# Tuning a nanobody against an AsnC family transcriptional regulator

How does a binder hold on to a surface where charged and nonpolar groups lie side by side? This site on an AsnC family transcriptional regulator from the Terrabacteria group mixes arginines and glutamates with small hydrophobic residues and exposed backbone. Polar groups that give up water need new partners, while nonpolar patches call for a close fit. All structures and binding effects described here are computational predictions, with no experimental measurement behind them.

Target sequence, possibly one domain of the protein: MAVTAVVLLKLEPGKARQAIQRIGRVVGVREAHVITGPWDGICMAEARDLSALGSLVISKIQRVDGVEDTLTCLVV

Starting nanobody: QVQLVESGGGLVQAGDSLRLSCAASGRNFENYSMGWFRQAPGKERERVASINSFDGSTDYADSVKGRFTISRDNAKRTLYLQMNTLKPEDTAVYYCAALLGDDEGYWGQGTQVTVSS

Predicted structure:
């Protein structure tokens, strides 16, 4: 059963839009947006299981230039 | 989640063209990156083409570049693969996929394409 998460993003000032563009292109990310408030970006990620979701966040999303931090909120 | 049904496969001669279609049902079709994969007997399944949901960018296996074109119509919830200048080595079962990453996804049942010399 696939798992879905909302991922909140801290993005380096000046790099937010380019980081979101790159995050949105990551396979498994279904949408990505720059937002206002205490976090700078948000994306929706879907993976086969929790392990694959962790890998998607750590190995793909977090490695995008400009991503300073993430918070993964599992959808129940 | 997403259900996918391929069509358009068949037996053709080398040099012919075919267009594969993939009808999708389920929520949020437009938000999934999509791909066509193929598997020949005795071989591993391989990616043929993909289209990114975010910006519509496409990517192709080297073996099909210039011959195959992937496209999608979100209003019709359909993914297409235009296959031109077909070769016997293109013979395989072709699968439509809604991608989840790491080559995981929601898969169709596949459609057979056979290219005779």

Residues are numbered sequentially along each chain, without an antibody numbering scheme.

In the starting model, the binder's CDR1 places Asn31 and Tyr32 against target Arg30, and Tyr32 hydrogen-bonds to both Arg30 and target Glu46. CDR2 surrounds the target's helical Arg25 with Asn52, Phe54, Asp55 and Ser57. CDR3 reaches target Val27 through Leu99, Glu46 through Leu100 and Tyr106, and Arg48 through Glu104.

Each mutant is built on and compared with the reference, meaning the best design so far. Initially, this is the starting nanobody.

## L100I/E104V

The L100I/E104V mutant shows poorer predicted binding. In the reference, binder Leu100 rests against target Glu46 and Ala47, while binder Glu104 forms a salt bridge with target Arg48. Isoleucine and valine both branch close to the backbone, which may restrict the loop, and valine also removes a charge. The mutant yields no reliable pose, and the two effects cannot be separated. Neither substitution is kept.

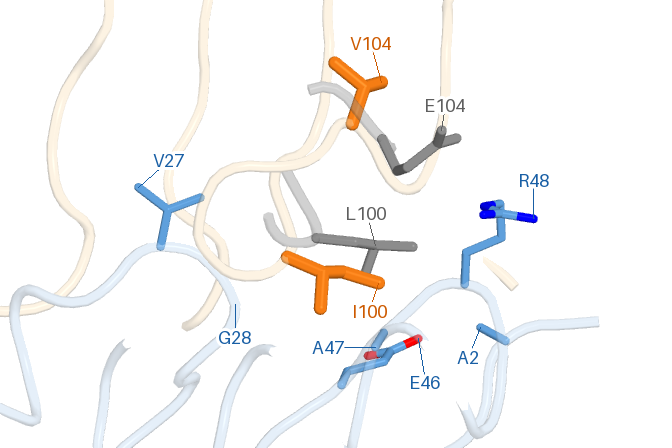
L100I/E104V is laid onto the earlier design's pose near Glu46, Ala47 and Arg48, with old side chains in gray, new ones in orange and target residues in blue. These views use one predicted model apiece and draw its polar contacts as dashes; the text goes by what most predictions agree on, which may be fewer bonds.

## G101A

With G101A, the binder is predicted to bind more strongly than the reference. Its CDR3 Gly101 only grazes target Val27 and Gly28, whereas the new methyl group meets target Leu56. Binder Leu100 meanwhile loses touch with target Ala47. The new hydrophobic contact may help, and replacing glycine may also reduce the flexibility that the loop must give up on binding. This mutant becomes the reference.

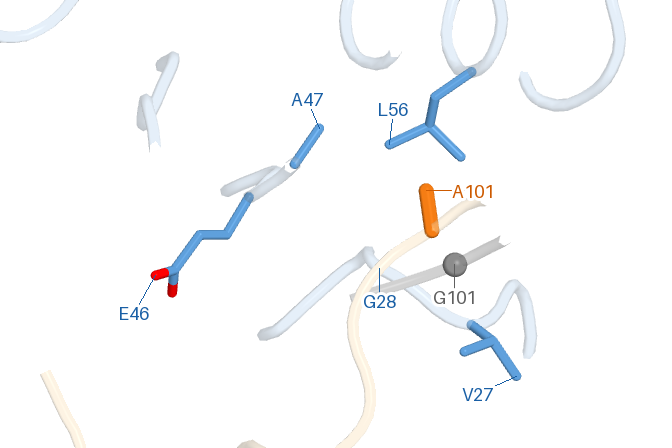
G101A is shown with target Val27, Gly28 and Leu56.

## E104D

The E104D mutant's modelled grip on the target is about as tight as before. Aspartate keeps the negative charge but is one methylene shorter, and the salt bridge to target Arg48 gives way to a marginal contact. That the loss costs so little suggests that this reference does not depend on the ion pair, perhaps because water competes for both charges. Glu104 stays.

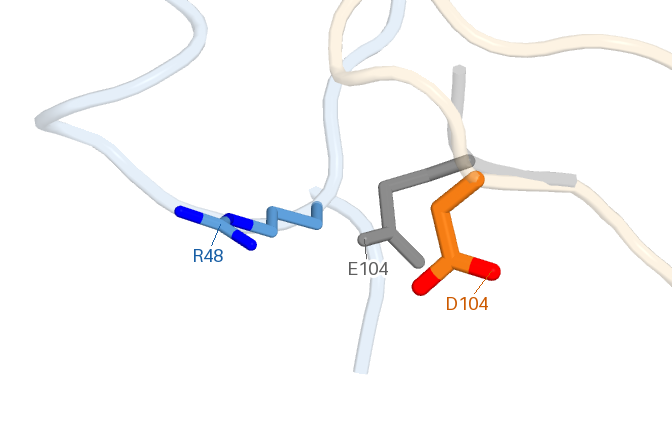
E104D is shown beside target Arg48.

## N52D/F54G

N52D/F54G is expected to lower affinity sharply. In the reference's CDR2, Asn52 hydrogen-bonds to the backbone of target Arg25, and Phe54 lies across Gln21, Gly24 and Arg25 of the same helix. Aspartate lacks asparagine's ability to donate a side-chain hydrogen bond, and glycine removes the ring altogether. Either could be responsible, and no dependable pose emerges to distinguish them. The reference is unchanged.

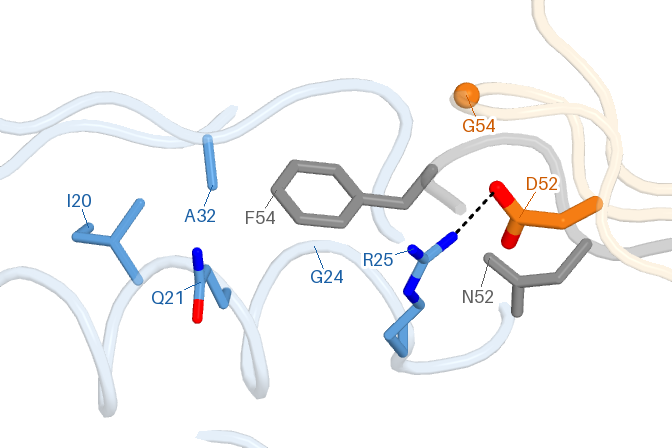
N52D/F54G is shown with target Gln21, Gly24 and Arg25.

## Y32F/L99M

With Y32F/L99M in place, the binder is predicted to underperform the reference. Phenylalanine keeps the ring of binder Tyr32 but lacks the hydroxyl suited to hydrogen bonding with target Arg30 and Glu46. Methionine replaces binder Leu99, which in this reference only brushes target Val27 and Gly28. The missing hydroxyl is a plausible cause, but the substitutions come together and the mutant's placement is uncertain. Both are dropped.

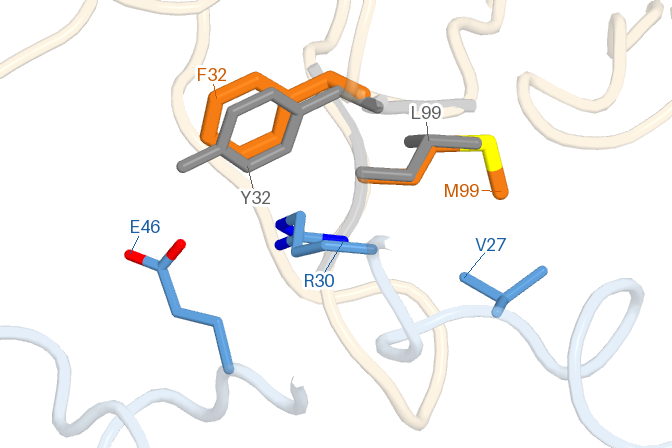
Y32F/L99M is shown with target Val27, Arg30 and Glu46.

## F54M

The F54M mutant shows weaker computed binding. Methionine still touches target Gly24 and reaches Ile20, but it gives up the ring's contacts with Gln21 and Arg25. Glycine leaves an open stretch on a helix surface, and a slim thioether chain probably covers that stretch and its polar neighbours less well than a flat ring does. Phe54 stays.

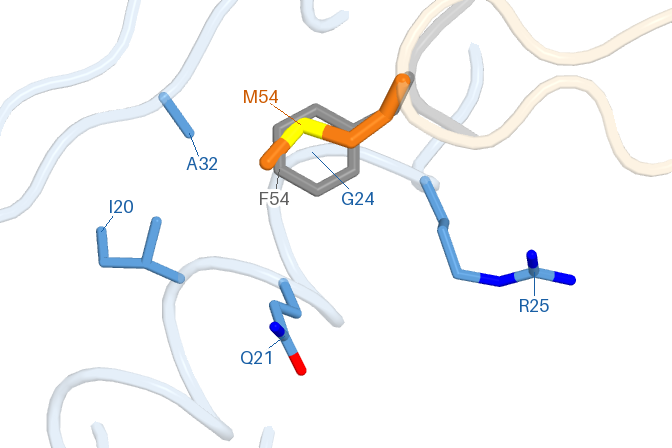
F54M is shown with target Ile20, Gln21, Gly24 and Arg25.

## F54P

The F54P binder is predicted to bind far more weakly than the reference, and it cannot be placed on the target with confidence. Proline folds back onto its own backbone, so it is unlikely to span target Gln21, Gly24 and Arg25 as phenylalanine does. It also removes a backbone NH and may distort CDR2. It is not kept.

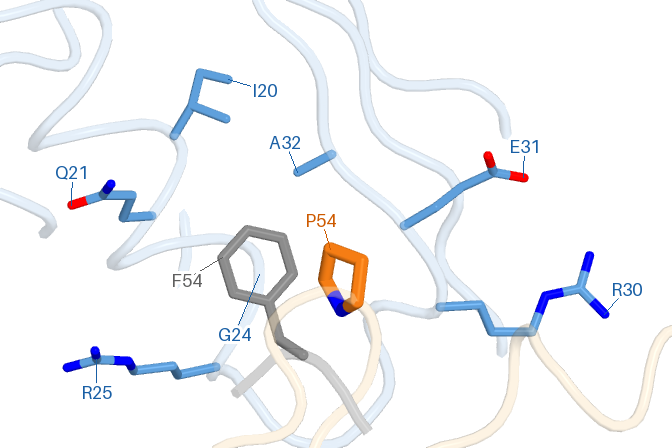
F54P is shown near target Gln21, Gly24, Arg25 and Ala32.

## F54L

The F54L mutant's predicted grip is much looser than before, again without a trustworthy pose. Leucine is hydrophobic like phenylalanine, but shorter and branched, and it may fail to reach across target Gln21, Gly24 and Arg25. Together with the milder loss for the longer methionine, this suggests that reach and shape matter more here than hydrophobicity alone. The reference stands.

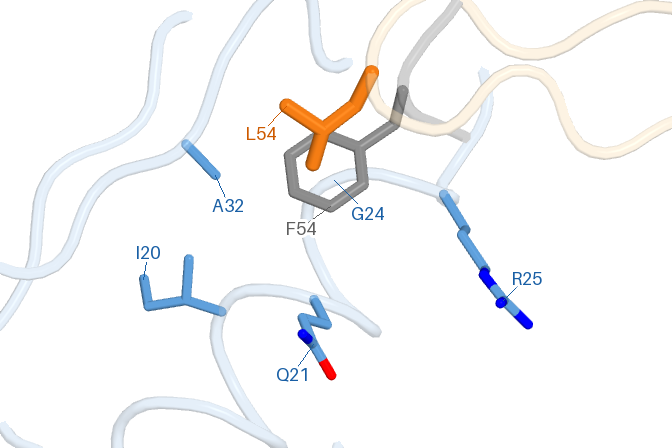
F54L is shown with target Ile20, Gln21, Gly24 and Arg25.

## E104Y

E104Y is expected to leave affinity about intact. Tyrosine gives up the salt bridge but still lies against target Arg48, as aromatic rings often do with arginine, and binder Leu100 regains its contact with target Ala47. These contacts may offset whatever the charge contributed. With no predicted advantage, tyrosine is not carried forward.

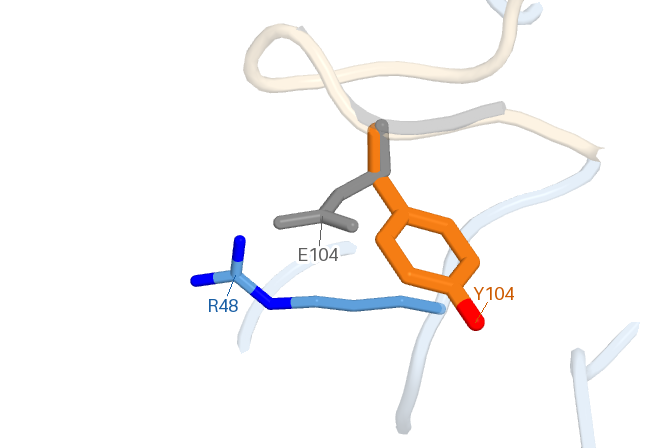
E104Y is shown beside target Arg48.

## F54R/E104D

With F54R/E104D in place, the binder is predicted to outbind the reference. Binder Arg54 keeps the ring's packing against target Gly24 and Arg25 and adds hydrogen bonds to target Gln21 and the backbone of Ala32. Arginine seems to suit this spot because it combines a long aliphatic stem with a flat tip that donates hydrogen bonds.

In CDR3, Asp104 holds the salt bridge to target Arg48 this time. Binder Leu100 now also touches Arg48, and the backbones of binder Leu99 and Gly105 gain hydrogen bonds to target Arg30 and Arg48, respectively. E104D alone was neutral, which points toward F54R, but arginine is never tested alone and the two may cooperate. Both enter the new reference.

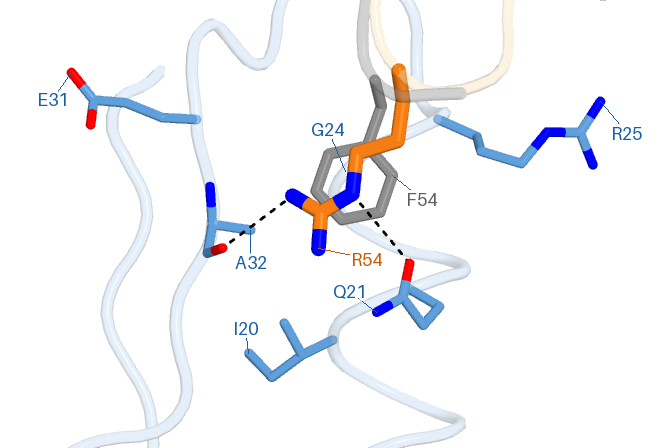
F54R is shown with target Gln21, Gly24, Arg25 and Ala32.

## G105T

The G105T mutant shows much poorer predicted binding and has no reliable pose. In the reference, binder Gly105 hydrogen-bonds to target Arg48 through its backbone. Threonine has the same backbone atoms, but its branched side chain may crowd the arginine or forbid a conformation open to glycine. Gly105 stays.

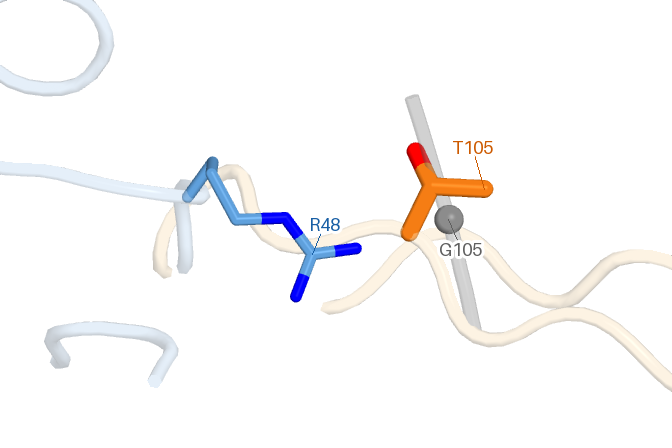
G105T is laid onto the earlier design's pose beside target Arg48.

## D104W

The D104W binder is computed to bind far more weakly than the reference. Tryptophan removes the salt bridge to target Arg48 and puts a bulky indole in its place. Since tyrosine was tolerated in the earlier reference, neither lost charge nor aromaticity is a sufficient explanation. The indole may be too large, or the loop may be more demanding now that Leu100 and Gly105 also engage Arg48. Without a dependable pose, both ideas remain tentative, and Asp104 stays.

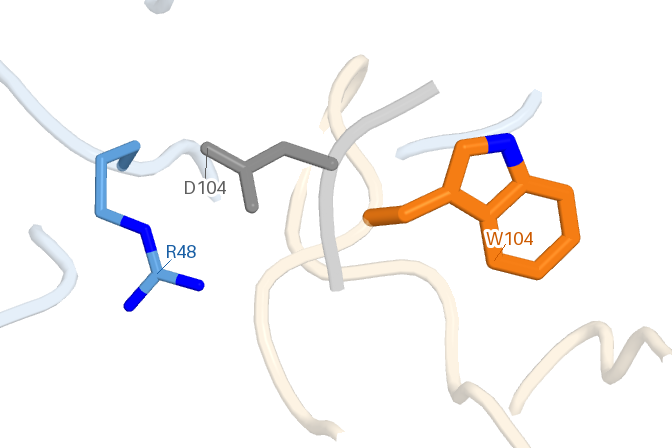
D104W is laid onto the earlier design's pose beside target Arg48.

## L99Y/D104Y

The L99Y/D104Y mutant's modelled grip is far looser than before, and its position on the target is unresolved. Binder Leu99 sits against target Val27 while its backbone bonds to Arg30, an arrangement that a larger ring could disturb. D104Y also removes the ion pair with Arg48. The earlier tolerance of Tyr104 casts suspicion on L99Y, but the reference has since changed, so neither can be singled out. Both are discarded.

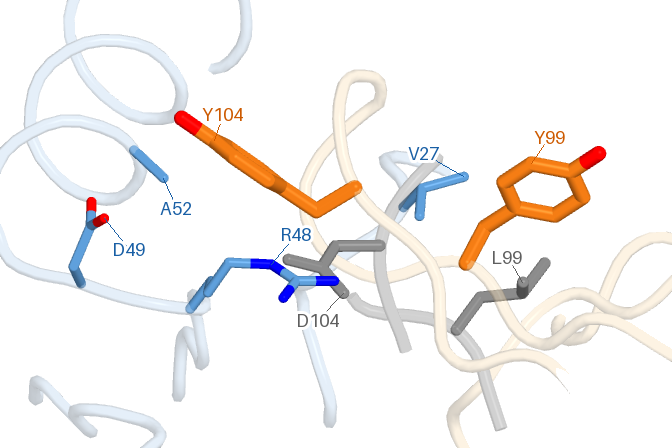
L99Y/D104Y is shown with target Val27, Arg48, Asp49 and Ala52.

## L99I/Y106W

L99I/Y106W is expected to reduce affinity greatly. Isoleucine shifts the branch point of the side chain that meets target Val27. Tryptophan replaces binder Tyr106, which touches and hydrogen-bonds to target Glu46, with a wider ring whose donor lies in a different place. Either could upset CDR3, and the mutant gives no convincing pose. The reference is retained.

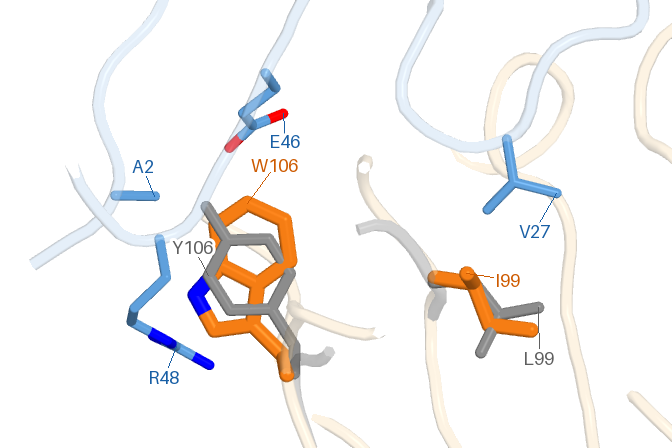
L99I/Y106W is laid onto the earlier design's pose near target Val27, Glu46 and Arg48.

## L100Y

With L100Y in place, the binder is predicted to fall far short of the reference. Tyrosine keeps leucine's contacts with target Glu46 and Arg48 and extends to Ala2 and Ala47, but the rest of the interface shifts.

Binder Tyr32 gains a hydrogen bond to target Arg30 while losing its packing on Glu46. Binder Ser33 meets target Val27, binder Asn52 loses its packing on target Arg25, and binder Arg54 trades its backbone partner from target Ala32 to Gly24. The larger ring may push the nanobody into a less favorable seat, although these exchanges do not clearly explain so large a loss. Leu100 stays.

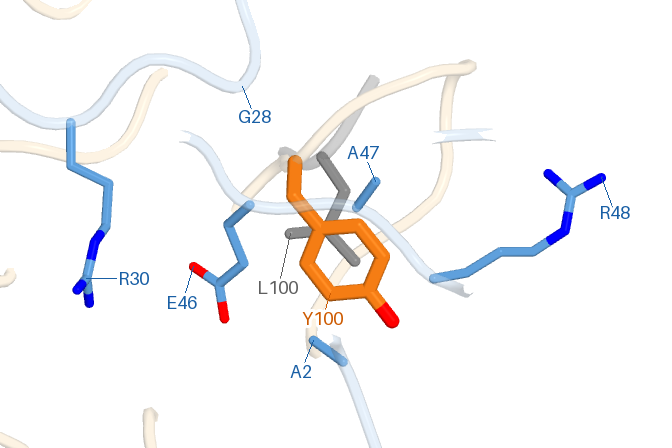
L100Y is shown with target Ala2, Glu46, Ala47 and Arg48.

## A101S

The A101S mutant shows much better predicted binding. Binder Ala101 touches target Leu56, whereas serine leaves it and only skims target Val27, so the contacts do not explain the gain. Evidently the Leu56 contact is dispensable. Both alanine and serine may steady CDR3 relative to glycine, and the hydroxyl might further interact with water or the loop itself, but this is conjecture. The mutant becomes the reference.

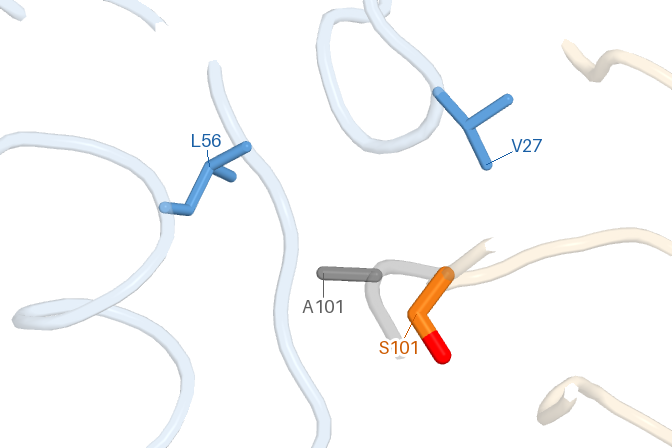
A101S is shown with target Val27 and Leu56.

## The resulting design

The best design overall carries F54R/G101S/E104D. It is predicted to bind far better than the starting nanobody, and its interface is modelled with confidence.

Final sequence: QVQLVESGGGLVQAGDSLRLSCAASGRNFENYSMGWFRQAPGKERERVASINSRDGSTDYADSVKGRFTISRDNAKRTLYLQMNTLKPEDTAVYYCAALLSDDDGYWGQGTQVTVSS

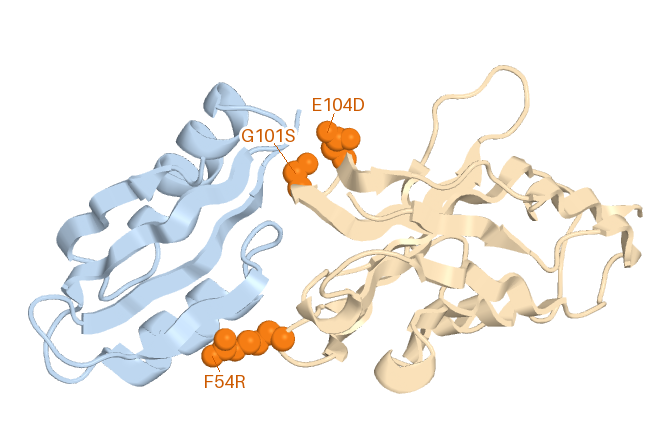
The whole final complex is shown with the target in pale blue, the binder in pale orange and the side chains that differ from the start as orange spheres.

## What this target wants from a binder

At the target's helix, the predictions favor a long side chain with a flat, hydrogen-bonding tip at binder position 54. Arginine, paired with Asp104, is preferred to phenylalanine, while methionine, leucine and proline fare worse. Binder Asn52, Asp55 and Ser57 supply polar partners for target Arg25, though none is tested alone.

Around target Arg30 and Glu46, the favored designs retain binder Tyr32 and Tyr106 as hydrogen-bonding aromatics, with Leu99 against target Val27. The evidence for these comes from paired substitutions.

Near target Arg48, the predictions favor compact binder residues: leucine at 100, aspartate at 104 and glycine at 105. A small side chain, best of all serine, is preferred to glycine at 101. Once this arrangement around Arg48 is in place, they argue against added bulk at 100, 104 or 105, even where a larger residue touches more of the target.